Q: What surface does this nanobody cover on its target, a putative auto-transporter adhesin head GIN domain-containing protein from Gammaproteobacteria?

Target, possibly a single domain: MNNMNTMKLMLALLASTASYAALAAEKTFTLAAFSSVEARQGINLSIKCAATSSMVVSGPADTLNKLQVTTNNKALLLVNDAADNVRVASPALDITLYTSEPLTGLTGKSGVKIVAPACAVDQSRLTVAGSMGTDIQIEGKTGELVLDLAMGGTFNKKPLPFTADVANVRMSMGTESSLCHIPRINGSLSAGARMSVSPSAQVDTGTTGSFASEISTSDCS

Starting nanobody: EVQLLESGGGEVQPGGSLRLSCAASGFTFSKSIMSWYRQAPGKQREWVSTILFDGFTVYAESVKGRFTISRDNAKNTLYLQMSSLRAEDTAVYYCAKLKNDDDWDDFWTLDFDYWGQGTLVTVKP

Computed backbone of the complex, before any changes:
């Protein structure tokens, strides 16, 4: 009886040590200059500003080796091709992206997280798009925000110090945003979209059809 | 011809459960974006939940944690499992197919071309 318990304990210890030996790889990429980025399929993207464009990617080696990286007309596209199809509970890639220019576009599709600092945001215009459980967190200032959220996408779900002169929004299918420091907001909300605004904001958003949405001020007060 | 036929409605006590079904035909169900909507008497039709062709789901806040949308592509059937039902869940429930759902990169519109006739769910007070 005691020998069986001793063997079980020894096997458990061996299994636990083997598990920790094979976690992560890291690779540095030199990039052409870009002014917009789109990330797809389980990417955690942390943006930083630098003199030259590059990125550091970390995650499981097999996942990292399947990362697709393309730049076309200053639009950077990052696809975690190890994620099977659109929505997979697969290992995420952690990417620190160094941009040499303020960005005019940030897009995430399918389980993406994007965090961007004020220095990375173009002060004239920023287009932000998030879908399929993407979470986007941005600080800084722009003139015009164009915000497109669908399928559980979120933008500054917890309020952040982000300002714009005007926002043009399209939000649907269980999306959420916080636009606490934007005095003018236009666009449309439907299908359970939820938007937080300043009590003093001038909001001109229509609803189309019979789809419920919510505009509130409680998170911005 | 697209056809959507809901079933499974009925009367239930508060806290009870029901499963709704939507039999679909006339389109490639496995590539479609499908939704449930509901309409209480005298109120606007309200979005409940959406499921994508790959199984990604999203829910209205009022039903999150209580309702589960699912699909069986082999049976061309959409489901809504409802639990912890409340009086405010009393409504006619509609199955809907999203317009232009053959291009999954263009999810920004909520135009629905096709609706079922609905199935009534009554939660007794």
């Amino acid at each position: 009886m005691n020998n069986m318990n001793t063997m079980k304990l020894m096997l458990a210890l061996l299994a636990s040590t083997a598990s920790y030996a094979a976690l992560a790889a890291e690779k540095t990429f030199t990039l052409a200059a870009f002014s917009s980025v789109e990330a797809r399929q389980g990417i955690n993207l942390s943006i930083k500003c630098a003199a030259t464009s590059s990125m550091v990617v970390s995650g499981p080696a097999d996942t990292l080796n399947k990362l697709q990286v393309t730049t076309n007309n200053k639009a950077l596209l990052l696809v975690n091709d190890a994620a099977d199809n659109v929505r997979v509970a697969s290992p995420a890639l952690d990417i620190t992206l160094y941009t040499s220019e303020p960005l005019t576009g940030l897009t995430g599709k399918s389980g993406v997280k994007i965090v961007a600092p004020a220095c990375a945001v173009d002060q004239s215009r920023l287009t932000v798009a998030g879908s399929m459980g993407t979470d986007i967190q941005i600080e800084g200032k722009t003139g015009e925000l164009v915000l497109d959220l669908a399928m559980g996408g979120t933008f500054n779900k917890k309020p952040l110090p982000f300002t714009a002169d005007v926002a043009n929004v399209r939000m649907s299918m269980g999306t959420e945003s916080s636009l606490c420091h934007i005095p003018r907001i236009n666009g449309s909300l439907s299908a359970g979209a939820r938007m937080s605004v300043s009590p003093s904001a001038q909001v001109d958003t229509g609803t189309t059809g019979s789809f419920a949405s919510e505009i509130s001020t409680s998170d911005c007060s | 011809e697209v056809q959507l036929l809901e079933s499974g409605g009925g009367e239930v006590q508060p806290g009870g459960s029901l499963r709704l079904s939507c039999a679909a035909s006339g389109f490639t169900f496995s590539k479609s974006i499908m939704s449930w909507y509901r309409q209480a008497p005298g109120k606007q039709r309200e979005w409940v939940s959406t499921i994508l062709f790959d199984g990604f789901t999203v829910y209205a806040e009022s039903v999150k944690g209580r309702f589960t949308i699912s699909r069986d592509n082999a049976k061309n059937t959409l489901y809504l499992q409802m639990s912890s039902l409340r009086a405010e869940d009393t409504a006619v429930y509609y199955c809907a197919k999203l317009k232009n759902d053959d291009d999954w990169d263009d999810f920004w519109t909520l135009d629905f071309d096709y609706w079922g006739q609905g199935t009534l769910v009554t939660v007794k007070p």

A: It covers neighboring strands rich in small residues, along with loops bearing exposed methionines. All structures here are predicted, and every effect on binding comes from scoring those modelled interfaces rather than from measurement. Numbering is sequential along each chain, with no antibody scheme.

Q: Taking the best design so far as the parent each time, what does W108G do?

A: W108, in the binder's CDR3, lies across target A129 to S131, D148 to A150, and R170. Computed binding is about unchanged, so the parent stays. Glycine only grazes R170, and the pose shifts, which may compensate for the missing ring.

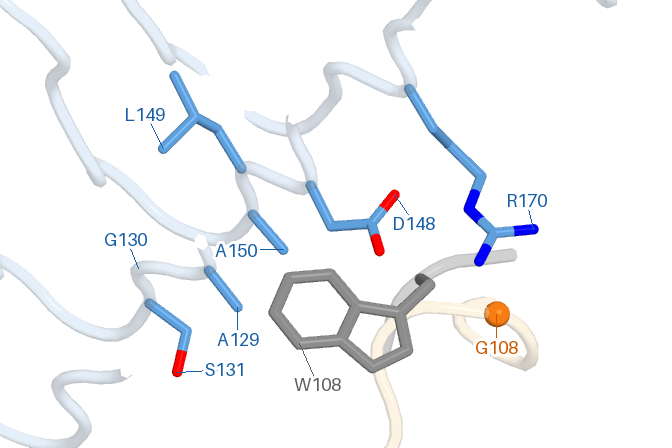
W108G beside target A129, D148 and R170, with the old side chain gray, the new residue orange and the target blue. Throughout, dashed lines are the polar contacts of just the one model drawn; the text goes by what most predictions agree on, which may be fewer bonds.

Q: And V58M+W104F+D106S+W108G?

A: Besides W108, this replaces CDR2's V58, resting on target G174, and CDR3's W104, on target M132, and D106, which has no stable partner. The variant is roughly level by the score and is not kept. M58 meets target M151 and G152, F104 reaches R40, Q41, K109 and M132, and backbone hydrogen bonds form to K109 and R170. These gains may offset the lost tryptophan packing.

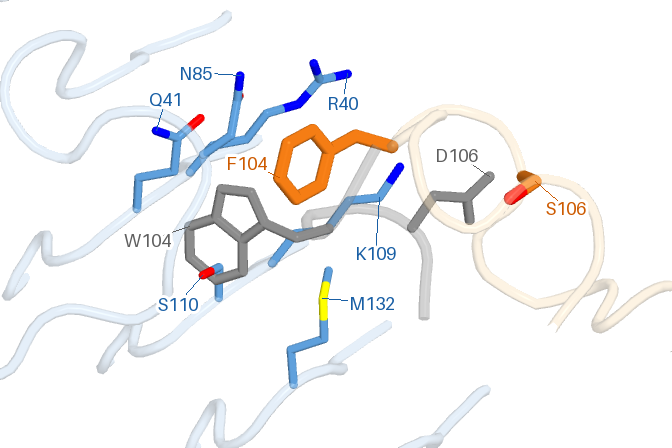
W104F and D106S near target R40, Q41, K109 and M132, with the parent overlaid on the new pose.

Q: What about V58Y alone?

A: V58 sits against target G174. Computed binding goes down, and the parent stays. No reliable pose emerges, so contacts cannot explain it, though tyrosine may be too bulky here.

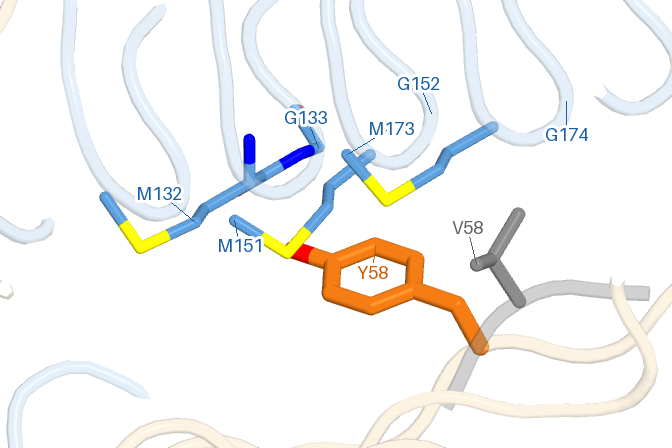
V58Y near target M151, G152, M173 and G174.

Q: How does D54N+L98N+W104D+W108F fare?

A: CDR2's D54 contacts target V86 and R87, while in CDR3, L98 brushes M173, W104 rests on M132, and W108 covers the strands. This variant is superior by the score and becomes the parent. In a shifted pose, F108 retains target D148 to A150 and R170, N54 skims M132, and N98 and D104 have no lasting contacts. Binder T50 gains target M173 and V58 gains M151, although I33 leaves M151 and D105 loses its salt bridge to K109. Better seating of CDR2 on the methionines may explain it, but no single substitution can be credited.

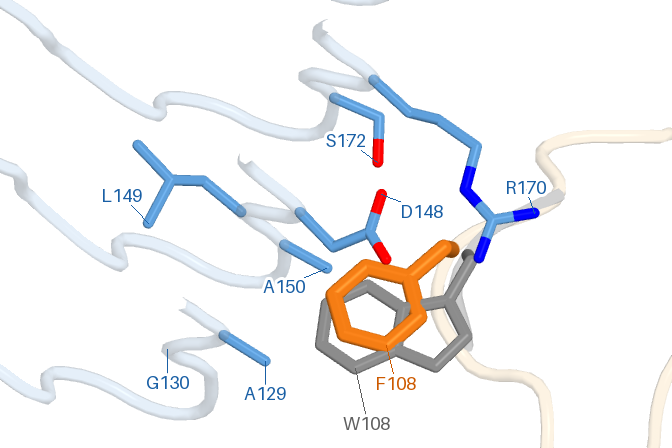
W108F beside target D148, L149, A150 and R170.

Q: What happens with F56L+V58Y+D106E+L110M?

A: In CDR2, F56 covers target M132, G133 and M151, and V58 touches M151 and M173. In CDR3, D106 grazes target R170, and L110 meets S172, M173 and A191. The variant is expected to be a far weaker binder and is dropped. It has no dependable pose. V58Y was unfavorable earlier, but the others may contribute.

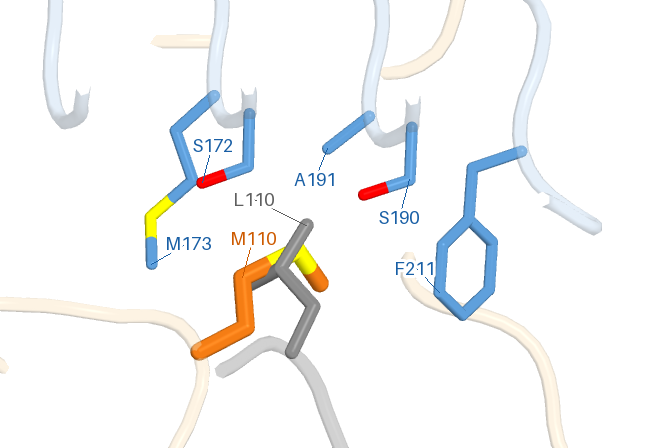
L110M near target S172, M173, A191 and F211.

Q: And K99E+D106G?

A: CDR3's K99 has no persistent contact, and D106 only brushes target R170. Computed binding goes up, making this the parent. E99 stays unengaged, G106 lightly touches target S131, M132, A150 and M151, and binder D105 regains its salt bridge to K109. Binder F107 now lies on the strands, and F108 on target M151 and M173. Glycine may let the loop settle closer, though its effect is not separated from K99E.

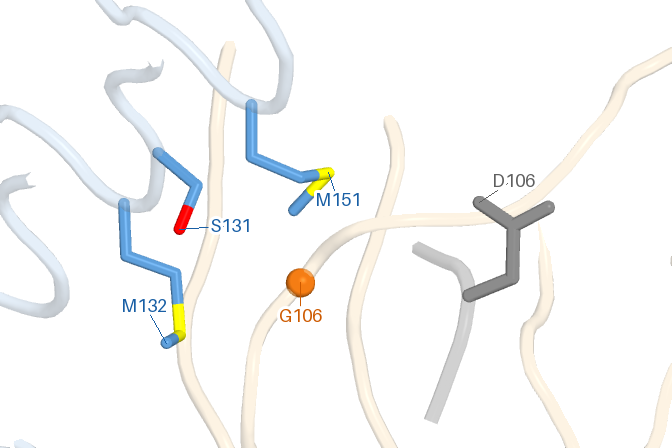
D106G near target S131, M132 and M151, with the earlier binder overlaid on the new pose.

Q: What does L110I do?

A: L110 rests against target M173 and A191. Computed binding holds about steady, and leucine stays. Isoleucine contacts target S172, M173 and F211, suggesting either aliphatic shape fits.

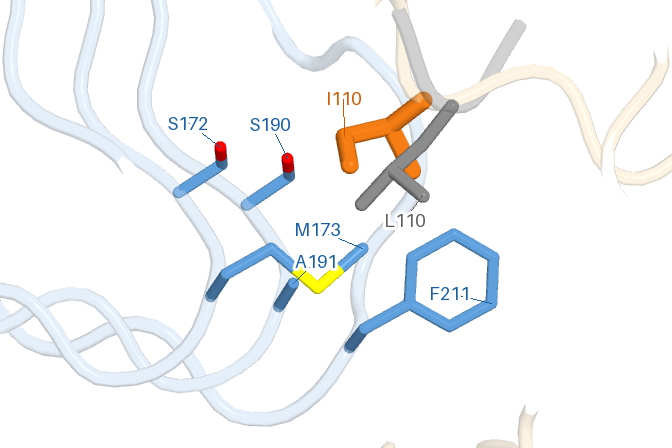
L110I among target S172, M173, A191 and F211.

Q: And F107P+F108P?

A: F107 spans target K109, A129 to S131, D148 and A150, while F108 covers M151 and M173. The variant is inferior by the score and is set aside. P108 keeps both methionines, but P107 retains only A150, and binder D105 loses its backbone hydrogen bond to target S131, despite gaining a salt bridge to R40. Proline probably covers the strands poorly and constrains the loop.

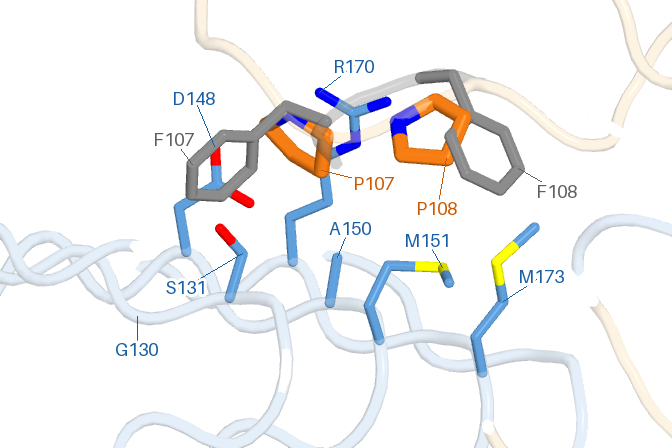
F107P and F108P near target S131, A150, M151 and M173.

Q: What comes of G55L+G106A?

A: CDR2's G55 skims target R87, and G106 lies lightly against S131, M132, A150 and M151. Computed binding goes down, so both glycines remain. L55 finds no stable partner and A106 keeps the same light contacts, while binder D105 loses its packing against K109 and its bond to S131. Even a methyl group may displace CDR3, though G55L could also be responsible.

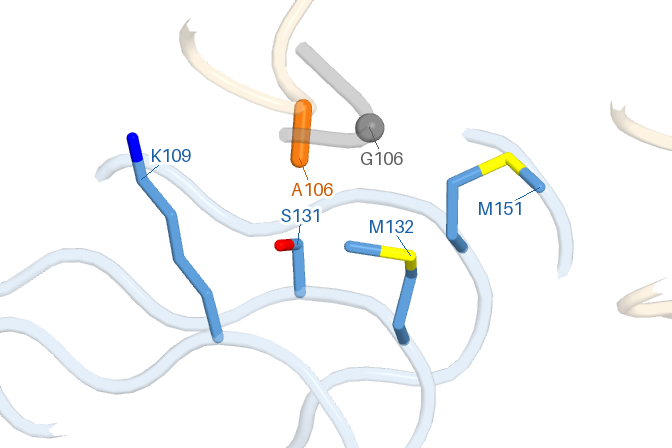
G106A near target K109, S131, M132 and M151.

Q: How about F56I?

A: F56 lies over target M132 and M151. The variant is far inferior by the score, and phenylalanine stays. No pose is trustworthy enough to show new contacts. A flat aromatic ring plausibly suits these sulfur-containing side chains better than a shorter, branched group.

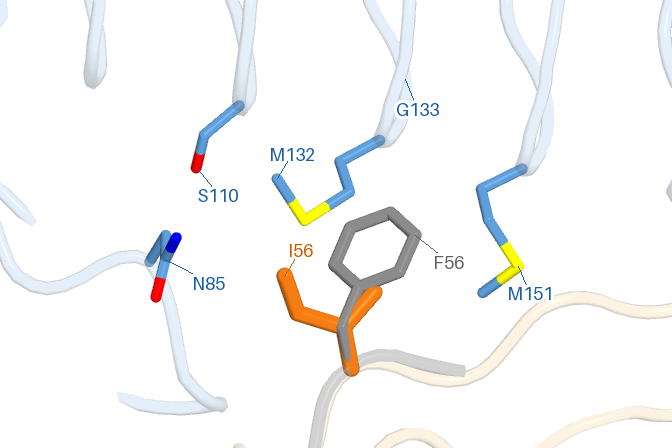
F56I near target M132, G133 and M151, with the variant overlaid on the parent's pose.

Q: And D105E+G106V+F107Y+F108E?

A: D105 engages target K109 and S131, G106 grazes the surface nearby, F107 covers the strands, and F108 covers M151 and M173. This is expected to be a weaker binder and is not adopted. E105 disengages, V106 and Y107 make only faint contact, and E108 sits near target D148. Lost packing, the lost salt bridge and repulsion between acids could all contribute.

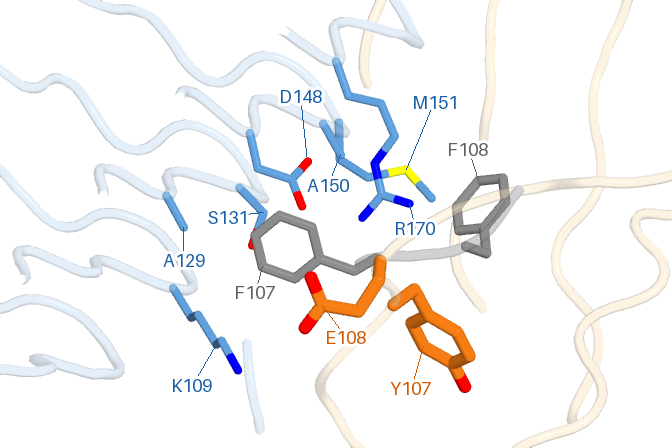
F107Y and F108E near target D148, A150 and M151.

Q: What about N54Q+V58M+F107D+T109N?

A: N54 brushes target N85, V86 and M132, V58 contacts M151 and M173, F107 covers the strands, and CDR3's T109 has no regular partner. Computed binding goes down sharply, and the parent stands. The pose shifts: Q54 reaches target A89 and S110, M58 meets M151 and G152, D107 merely grazes R170, and N109 stays free. Binder T50, L52 and F56 all lose M151. Replacing a ring with an acid near target D148 is a plausible cause, though it is not isolated.

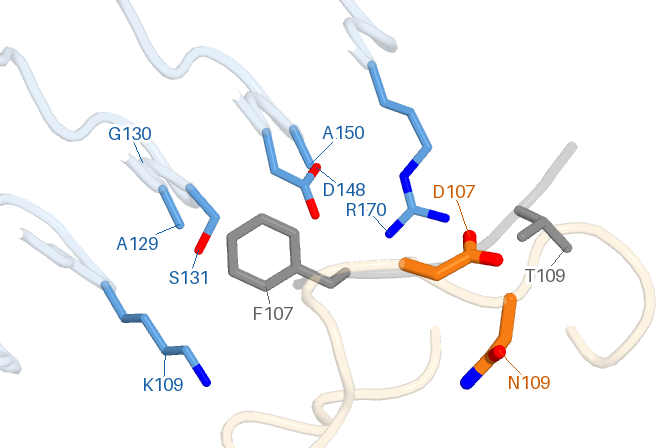
F107D and T109N with target K109, D148, A150 and R170.

Q: What does D113Q do?

A: D113, in CDR3, has no consistent target contact. The variant is superior by the score and becomes the parent. Q113 just brushes target F211, which hardly explains the gain, though a neutral side chain may be better tolerated near that ring.

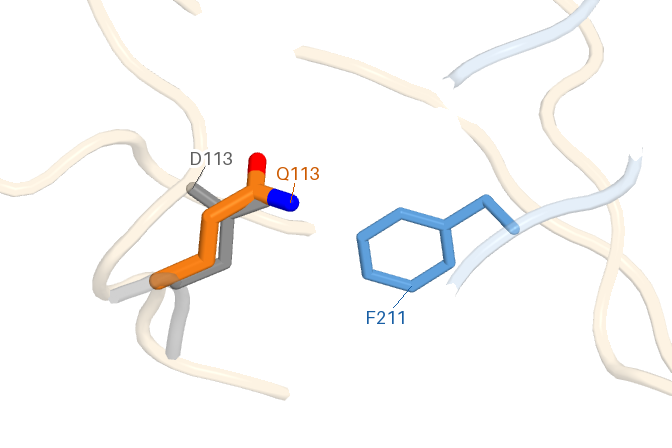
D113Q beside target F211.

Q: And T50L+V58P+G106P+F107Y?

A: CDR2's T50 touches target M151 and M173, V58 touches M151, and G106 skims the surface beside F107's strand patch. The variant is expected to be a much weaker binder and is dropped. L50 keeps both methionines, P58 moves to target G152, P106 makes light contact, and Y107 engages D148 and R170. Binder D105 loses its salt bridge and backbone hydrogen bond. The prolines or the added hydroxyl may distort the fit.

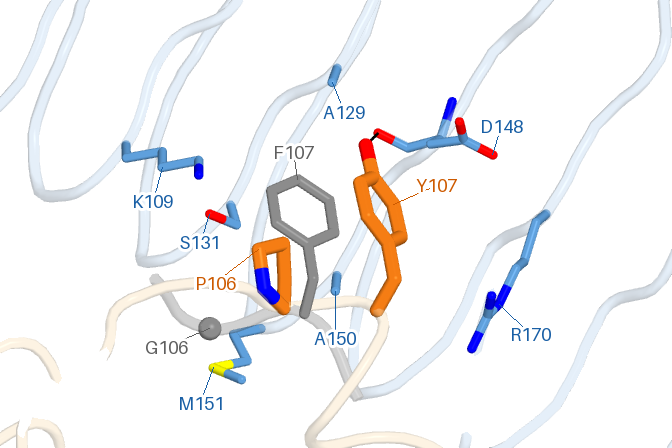
F107Y and G106P near target K109, S131, D148 and R170.

Q: Which design is best overall?

A: The one carrying D54N+L98N+K99E+W104D+D106G+W108F+D113Q. It is far superior to the start by the score, with a moderately confident predicted interface.

Its sequence: EVQLLESGGGEVQPGGSLRLSCAASGFTFSKSIMSWYRQAPGKQREWVSTILFNGFTVYAESVKGRFTISRDNAKNTLYLQMSSLRAEDTAVYYCAKNENDDDDDGFFTLDFQYWGQGTLVTVKP

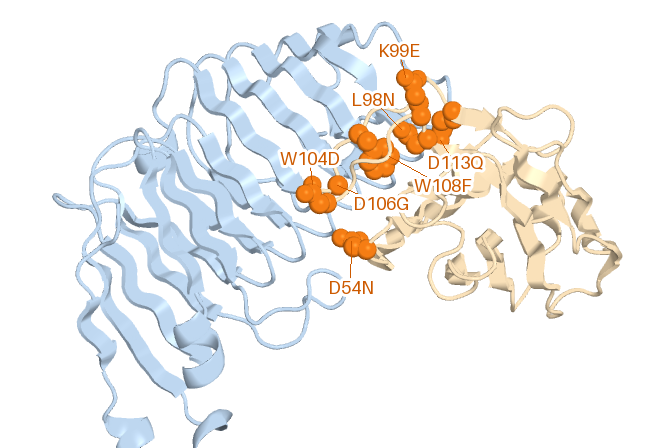
The final complex, with the target pale blue, the binder pale orange and side chains that differ from the start as orange spheres.

Q: What does this target want from a binder?

A: The predictions favor largely nonpolar cover for target M132, M151 and M173, supplied by binder W47, T50, L52, F56, V58, F108 and L110. The ring at 56 has the clearest individual support, while 110 accepts leucine or isoleucine. In CDR3 they favor phenylalanine at 107 over the strands, glycine at 106, and aspartate at 105 pairing with target K109, although that evidence comes from combined substitutions. Glutamine is preferred to aspartate at 113. The unvaried framework adds Y37 and W115 against target F211, Q44 bonding to G209, and E61 pairing with R194.

The predictions disfavor isoleucine at binder position 56 and tyrosine at 58 and, less certainly, acids at 107 or 108 near target D148, or prolines from 106 to 108.